Client: The target is a DUF2513 domain-containing protein from Bacillota, possibly just one domain of it.

Target sequence: MGQLHIKGRILQLINENKALWDYEVADKILVEYNLTSDYWKKTVRVTLTDLYSSGLIESLEEKLDDGKHFEQDKILFKFAMTGFGLSRMRDTALL

Starting nanobody, numbered sequentially along its chain: DVQLVESGGGVVQPGGSLRLSCVASGYAVSRLIMGWYRQAPGKEREKVAHIYIGGVLLYADSAKGRFTISRDESKNTVYLQMNSLRPEDTAAYYCRAVNLSEQRLYWGQGTLVTVSS

Here is the predicted structure of the unmutated complex.
């Protein structure tokens, strides 16, 4: 069975867990898709940025990265689905 | 760096209206996730309304039907139109910008709204 596109799976993971930090989403995706490089970790982060900028997800909490996740002194976001994002998931059969 | 300056706060009677403005500099508001937050004395800061880069609007339940967020790109300004104001809307109102290109978050200094008879 083929794997779901990473963008769609990211939405599912956030929905299933109610809320996840961006680095937690990255960790789960890398494990689930058997990805190990730092490049893919950054790719997941860029995908989250796209979803956030479009309003499909929202941030419930923010903290500064101490350098242990992505990059020191960049902001970390704890993401949750928006009502708009849930509606989009239903329309695209991700639920 | 992004700088945010709020204005338009004041004292108003219940049922009244106010329009808050947030003038941004250093970056175009069309490329930022812009939002309004408020904090009443002794309470935690809470979301009020957001306008996303693509123009999607999201409102807190307490704001739905009464408040409208909007963006004027030519003045690099975001507004919060507040109608049917209630005493429980009394708070300091803050503008927030998220710059995803820099992965940074910016706050204004706030503007005070007091709703009392």
């Amino acid at each position: 069975m083929g794997q779901l596109h990473i963008k769609g799976r990211i939405l599912q993971l956030i929905n299933e867990n109610k809320a996840l930090w961006d680095y937690e989403v990255a960790d789960k995706i890398l494990v689930e898709y058997n990805l190990t490089s730092d490049y893919w970790k950054k790719t997941v982060r860029v995908t989250l940025t796209d979803l956030y900028s479009s309003g499909l997800i929202e941030s419930l909490e923010e903290k500064l990265d101490d350098g242990k996740h992505f990059e020191q002194d960049k902001i970390l976001f704890k993401f949750a689905m928006t009502g708009f994002g849930l509606s989009r998931m239903r329309d695209t059969a991700l639920l | 760096d992004v700088q945010l300056v709020e204005s338009g706060g004041g004292v108003v009677q219940p049922g009244g209206s106010l329009r808050l403005s947030c003038v941004a500099s250093g970056y175009a508001v069309s490329r930022l996730i812009m939002g309004w937050y408020r904090q009443a004395p002794g309470k935690e800061r809470e979301k009020v309304a957001h306008i996303y880069i693509g123009g999607v609007l999201l409102y807190a339940d307490s704001a739905k039907g009464r408040f409208t967020i909007s963006r004027d790109e030519s003045k690099n300004t975001v507004y919060l139109q507040m109608n049917s104001l209630r005493p429980e809307d009394t708070a300091a109102y803050y503008c927030r910008a998220v710059n995803l290109s820099e992965q940074r978050l910016y706050w204004g200094q706030g503007t005070l709204v007091t709703v009392s008879s």

Where is the site?

Consultant: It spans the target's helical residues Arg45, Thr49, Tyr52, Ser53, Ser54 and Phe84, strand residues including Glu58, Glu62, Lys74, Ile75 and Phe77, and loop residues Gly55 and Thr82. All structures and binding effects here are computed, not measured. The best design so far is our reference.

Client: Taking mutations in the nanobody, what does Gln103Lys do in CDR3?

Consultant: Gln103 hydrogen-bonds to the target's Arg45, rests against Lys74 and pairs backbones with Ile75. The mutation is predicted to be neutral, so the reference stays. Lysine keeps the pairing and touches both basic residues, perhaps offsetting charge repulsion with packing.

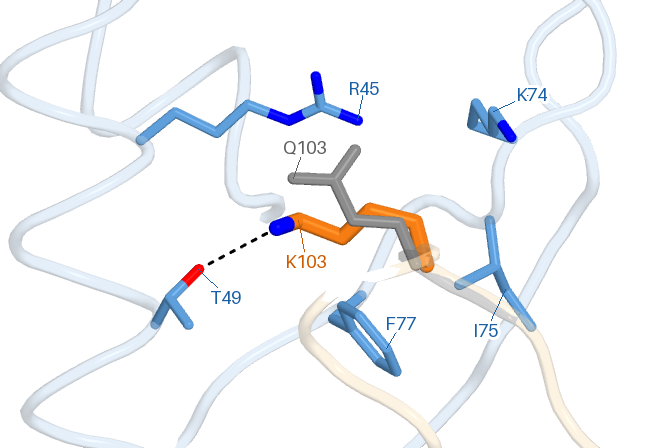
Gln103Lys near the target's Arg45, Lys74 and Ile75, with the old side chain gray, the new orange and target residues blue. In every panel, a dashed line is a polar contact in that particular model; the text follows the consensus of the predictions, so the two can differ.

Client: And Arg96Ser, also in CDR3?

Consultant: Arg96 forms a salt bridge with the target's Glu62 and a hydrogen bond to its Tyr52. Computed binding goes down sharply. Serine, short and uncharged, holds neither partner.

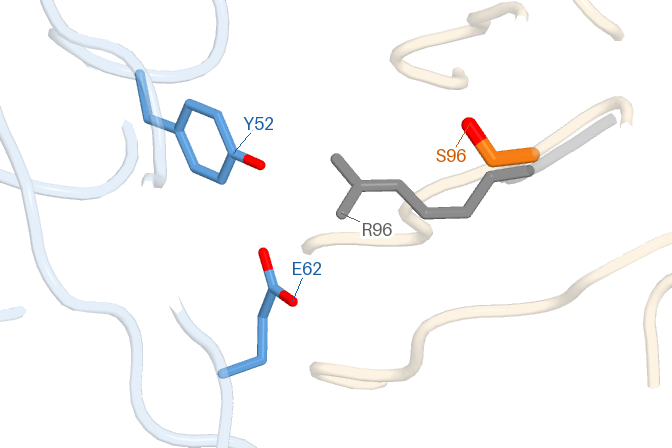
Arg96Ser with the target's Tyr52 and Glu62.

Client: What about Arg96Leu, with a larger side chain than serine?

Consultant: It replaces the same links to Glu62 and Tyr52, and scores below the reference. Leucine finds no lasting contact, suggesting that hydrophobic bulk cannot replace the charge.

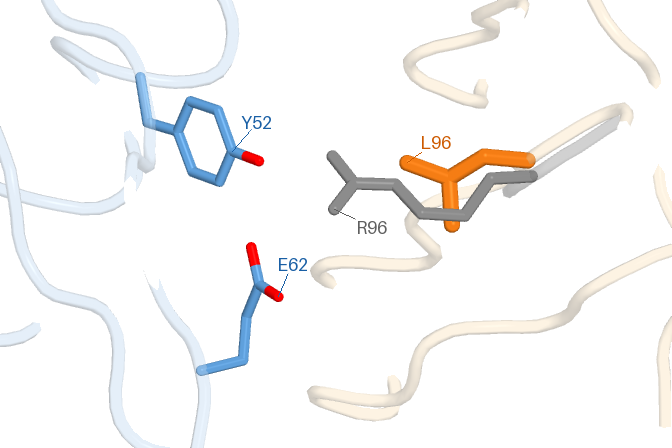
Arg96Leu beside the target's Tyr52 and Glu62.

Client: How does Leu105Phe fare?

Consultant: Leu105, in CDR3, lies against the target's Glu62 and Ile75. Predicted affinity falls steeply. Phenylalanine touches both, but the binder's Val98 loses the target's Phe77, so the ring may disturb neighboring packing.

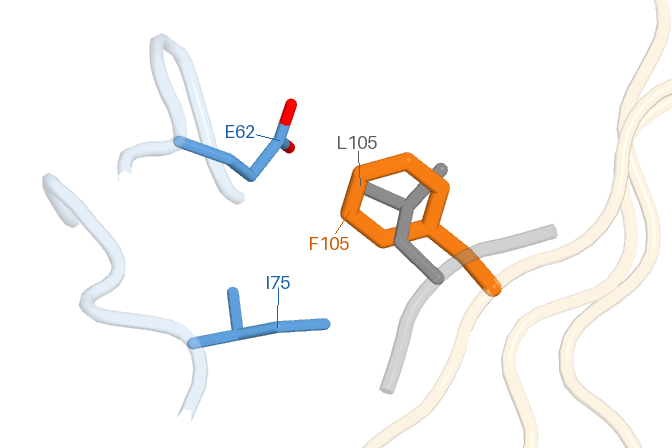
Leu105Phe with the target's Glu62 and Ile75.

Client: What happens with Arg96Pro?

Consultant: Again the arginine linking to Glu62 and Tyr52 is replaced, and the change is predicted to be deleterious. Proline makes no stable contact. All three replacements lose the salt bridge, though the contacts don't explain why serine fares worst.

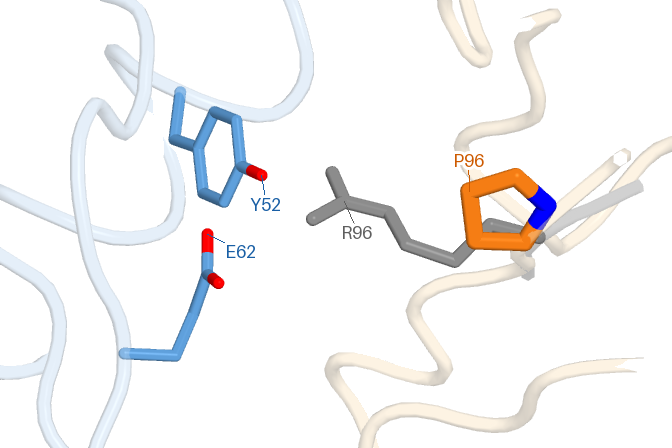
Arg96Pro near the target's Tyr52 and Glu62.

Client: Over in CDR2, what about Leu58Ile?

Consultant: Leu58 sits against the target's Thr82. Computed binding goes up, and this design becomes the reference. Isoleucine touches the same residue; its branching may fit better, but the contacts show no cause.

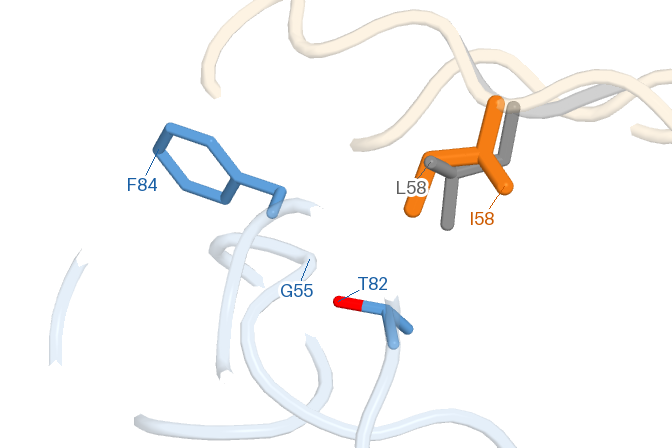
Leu58Ile with the target's Gly55, Thr82 and Phe84.

Client: With Ile58 in place, what does Val98Asn do?

Consultant: Val98, in CDR3, leans on the target's Phe77. The design is far less likely to bind, by the model, which cannot place it reliably. A polar amide probably suits that aromatic surface poorly.

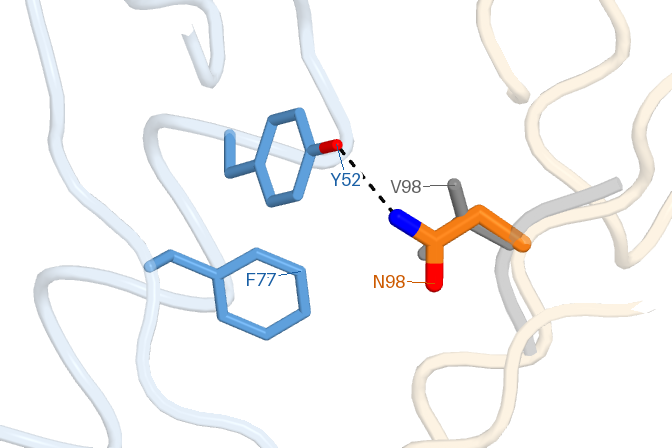
Val98Asn beside the target's Tyr52 and Phe77.

Client: And Val56His?

Consultant: Val56, in CDR2, meets the target's Phe84. Predicted affinity falls. Histidine still reaches Phe84, but a larger, more polar ring may match it less well.

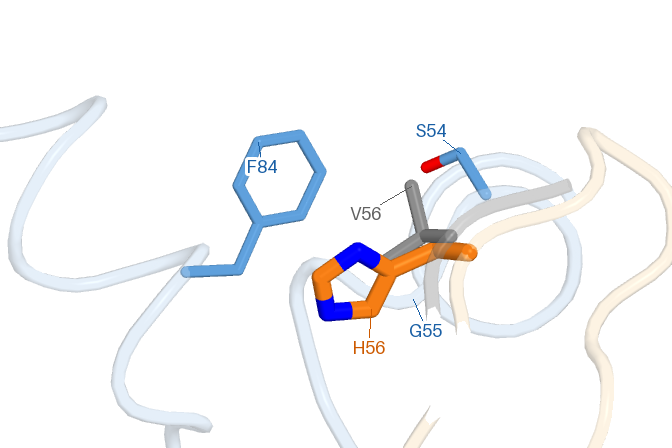
Val56His with the target's Ser54, Gly55 and Phe84.

Client: What is the prediction for Leu100Arg?

Consultant: Leu100, in CDR3, nestles among the target's Thr49, Tyr52, Ser53 and Phe77. The design scores far below the reference and has no dependable binding arrangement. A long, charged side chain is probably hard to accommodate there.

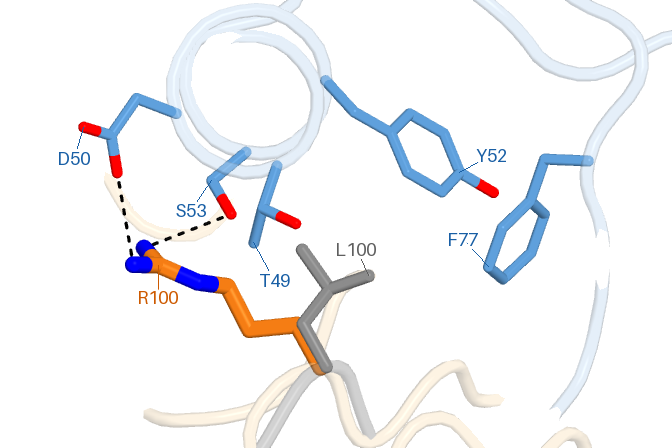
Leu100Arg among the target's Thr49, Asp50, Tyr52, Ser53 and Phe77.

Client: How about Val98Glu?

Consultant: This replaces the valine resting on Phe77, and computed binding goes down a long way. Glutamate touches and hydrogen-bonds to the target's Tyr52 instead, which apparently cannot repay the lost nonpolar contact.

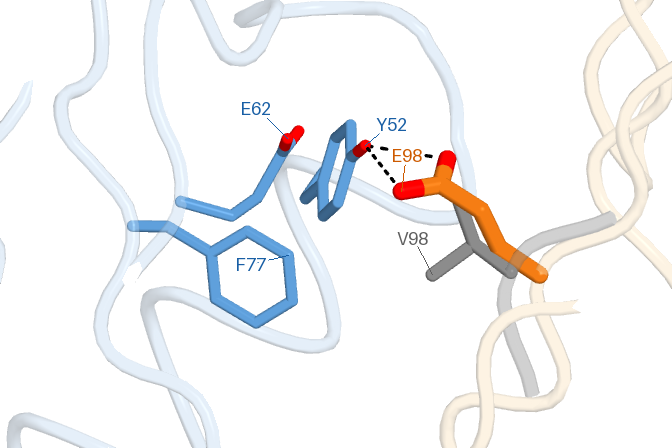
Val98Glu with the target's Tyr52, Glu62 and Phe77.

Client: What does Gly54Ser do in CDR2?

Consultant: Gly54 only grazes the target's Ser53. The mutation is predicted to be beneficial and joins Ile58 in the reference. The new serine pairs backbones with Ser53, lies against the target's Ser54 and hydrogen-bonds to that residue's backbone, probably anchoring the loop at the helix end.

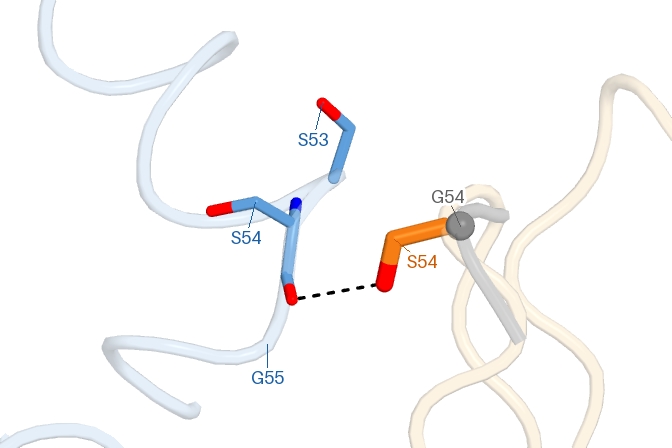
Gly54Ser beside the target's Ser53, Ser54 and Gly55.

Client: And Leu100Ile?

Consultant: The leucine touches Thr49, Tyr52, Ser53 and Phe77 on the target. Predicted affinity holds about level, and the reference keeps leucine. Isoleucine retains only Thr49 and Tyr52, so the other two contacts seem dispensable.

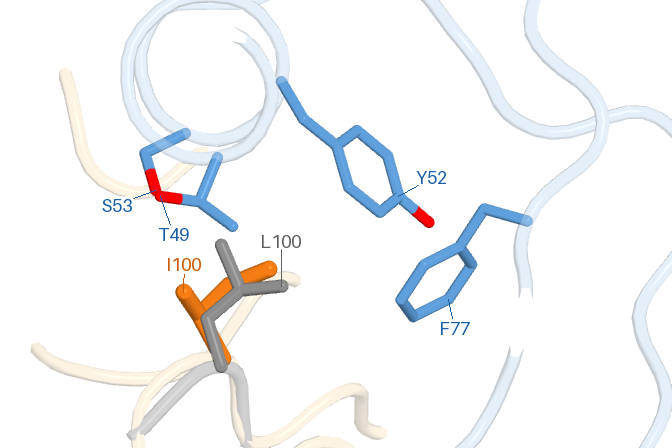
Leu100Ile with the target's Thr49, Tyr52, Ser53 and Phe77.

Client: What about Tyr52Gln, at the binder's own Tyr52?

Consultant: That CDR2 ring covers the target's Tyr52, Ser53 and Gly55. The mutation is predicted to be strongly deleterious, leaving the model unsure how the proteins meet. Flexible glutamine probably cannot replace a broad, flat packing surface.

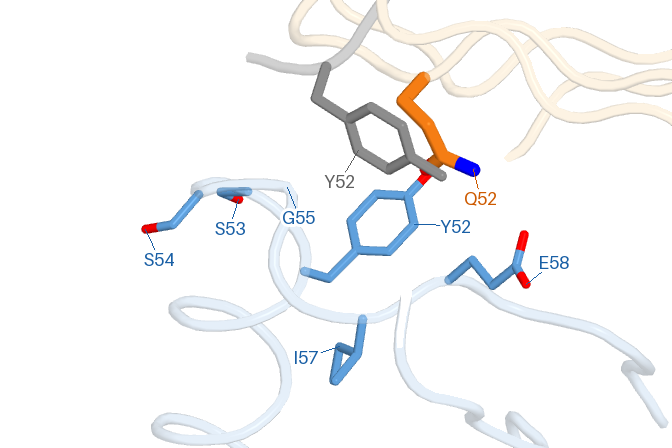
Tyr52Gln facing the target's Tyr52, Ser53, Ser54, Gly55, Ile57 and Glu58.

Client: How does Ser54Asp compare?

Consultant: The binder's Ser54 hydrogen-bonds to the backbones of the target's Ser53 and Ser54. This design scores below the reference. Aspartate keeps the Ser53 pairing and touches Ser54 but loses the bond to its backbone, plausibly because it lacks a hydroxyl to donate one.

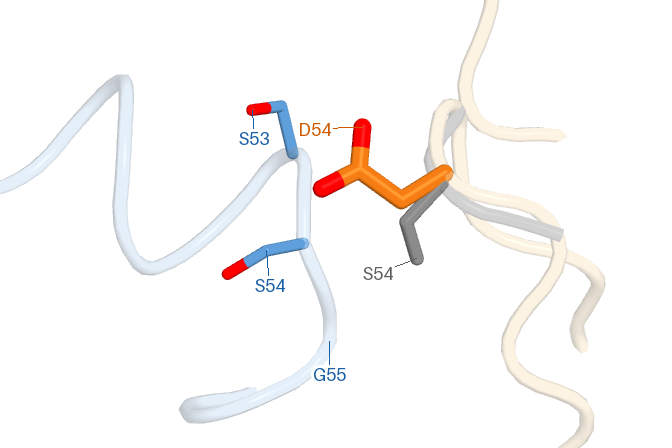
Ser54Asp with the target's Ser53, Ser54 and Gly55.

Client: And Leu105His?

Consultant: Leu105 touches the target's Glu62 and Ile75. Computed binding goes down markedly. Histidine keeps only Ile75; together with the phenylalanine result, this suggests that rings fit this spot poorly.

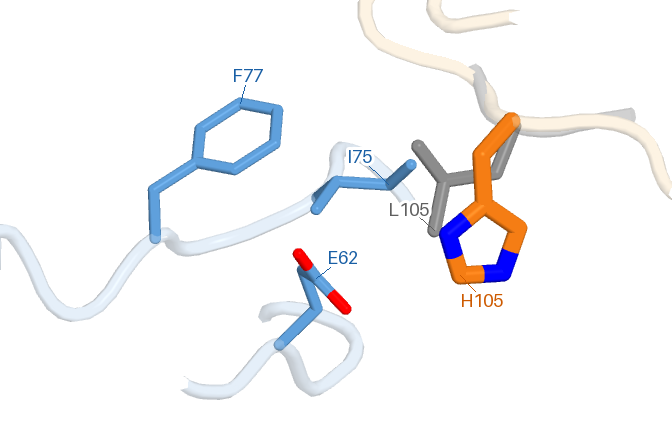
Leu105His near the target's Glu62, Ile75 and Phe77.

Client: What happens with Gln103Tyr?

Consultant: In the current reference, Gln103 rests on the target's Lys74 and pairs backbones with Ile75. Predicted affinity rises, and Tyr103 is carried forward. Tyrosine keeps both contacts, lies against Arg45 and hydrogen-bonds to Thr49, although the binder's Ile33 loses the target's Ser53. An uncharged ring probably suits the basic side chains, while its hydroxyl reaches a new partner.

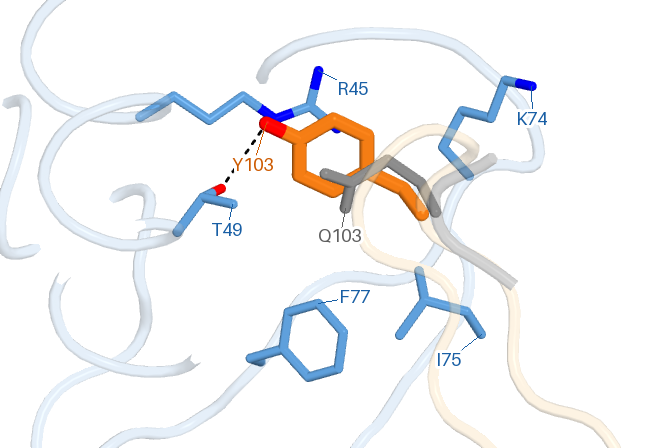
Gln103Tyr with the target's Arg45, Thr49, Lys74, Ile75 and Phe77.

Client: What does Leu100Ala do?

Consultant: It trims the side chain touching Thr49, Tyr52, Ser53 and Phe77. Computed binding is about unchanged, and leucine stays. Alanine merely brushes the first three, but the binder's Ile33 regains the target's Ser53 and Val98 reaches the target's Tyr52, perhaps compensating.

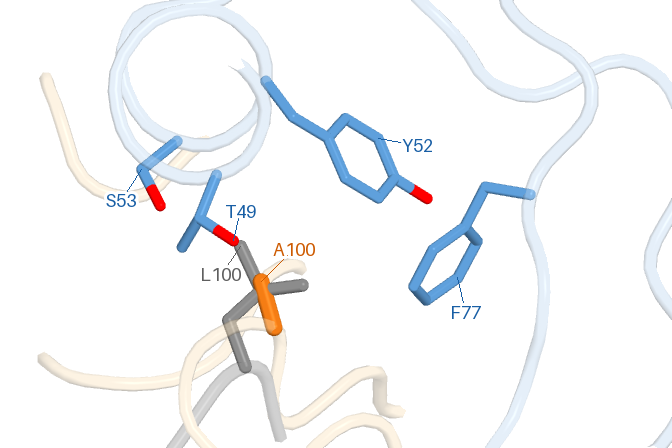
Leu100Ala among the target's Thr49, Tyr52, Ser53 and Phe77.

Client: And Val98Leu?

Consultant: The valine against Phe77 grows by one carbon. The design is much less likely to bind, by the model. Leucine touches the target's Phe77 and Tyr52, and the binder's Ile33 regains Ser53, so lost contacts are not the explanation. Valine's compact shape may matter as much as its hydrophobicity.

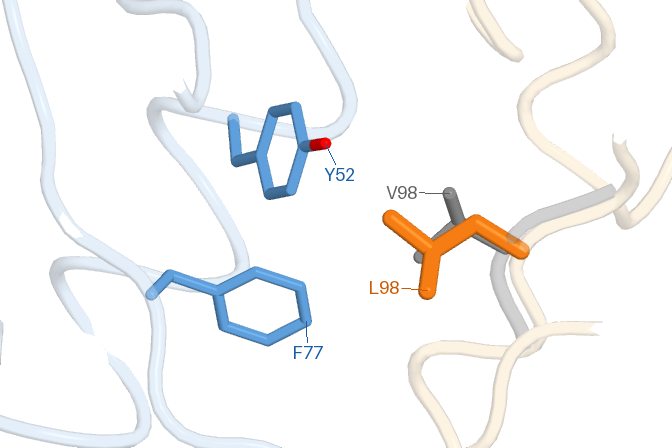
Val98Leu beside the target's Tyr52 and Phe77.

Client: Which design is best overall?

Consultant: Gly54Ser + Leu58Ile + Gln103Tyr, which scores far above the starting nanobody and has a confidently predicted interface.

Its sequence: DVQLVESGGGVVQPGGSLRLSCVASGYAVSRLIMGWYRQAPGKEREKVAHIYISGVLIYADSAKGRFTISRDESKNTVYLQMNSLRPEDTAAYYCRAVNLSEYRLYWGQGTLVTVSS

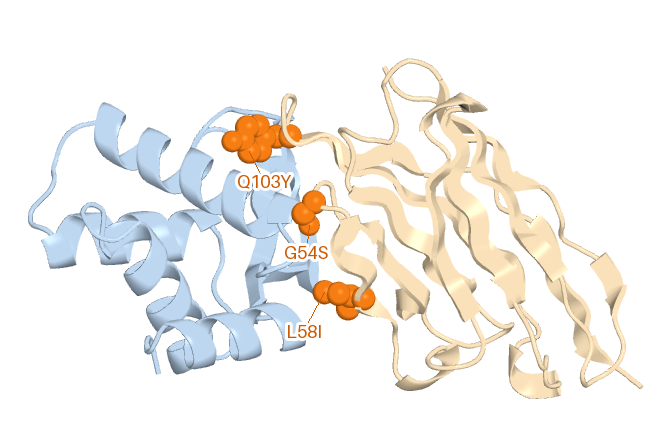
The whole final complex, with the target pale blue, the binder pale orange and side chains that differ from the start as orange spheres.

Client: So what does this target want from a binder?

Consultant: In CDR3, the predictions favor a long, positive Arg96 opposite the target's Glu62, compact Val98 on Phe77, and aliphatic Leu105 against Glu62 and Ile75. They also favor Tyr103, whose ring lies against Arg45 and Lys74 and whose hydroxyl can reach Thr49. Position 100 tolerates leucine, isoleucine or alanine.

In CDR2, they favor aromatic Tyr52 against the target's Tyr52 and Gly55, a small hydrogen-bond donor at 54, Val56 on Phe84 and Ile58 on Thr82. The binder's framework Lys47 also forms a salt bridge with the target's Glu58, though no mutation probes it.

The predictions argue against removing the charge at 96, larger or polar residues at 98, rings at 105 and arginine at 100, as well as glutamine at 52, aspartate at 54 and histidine at 56.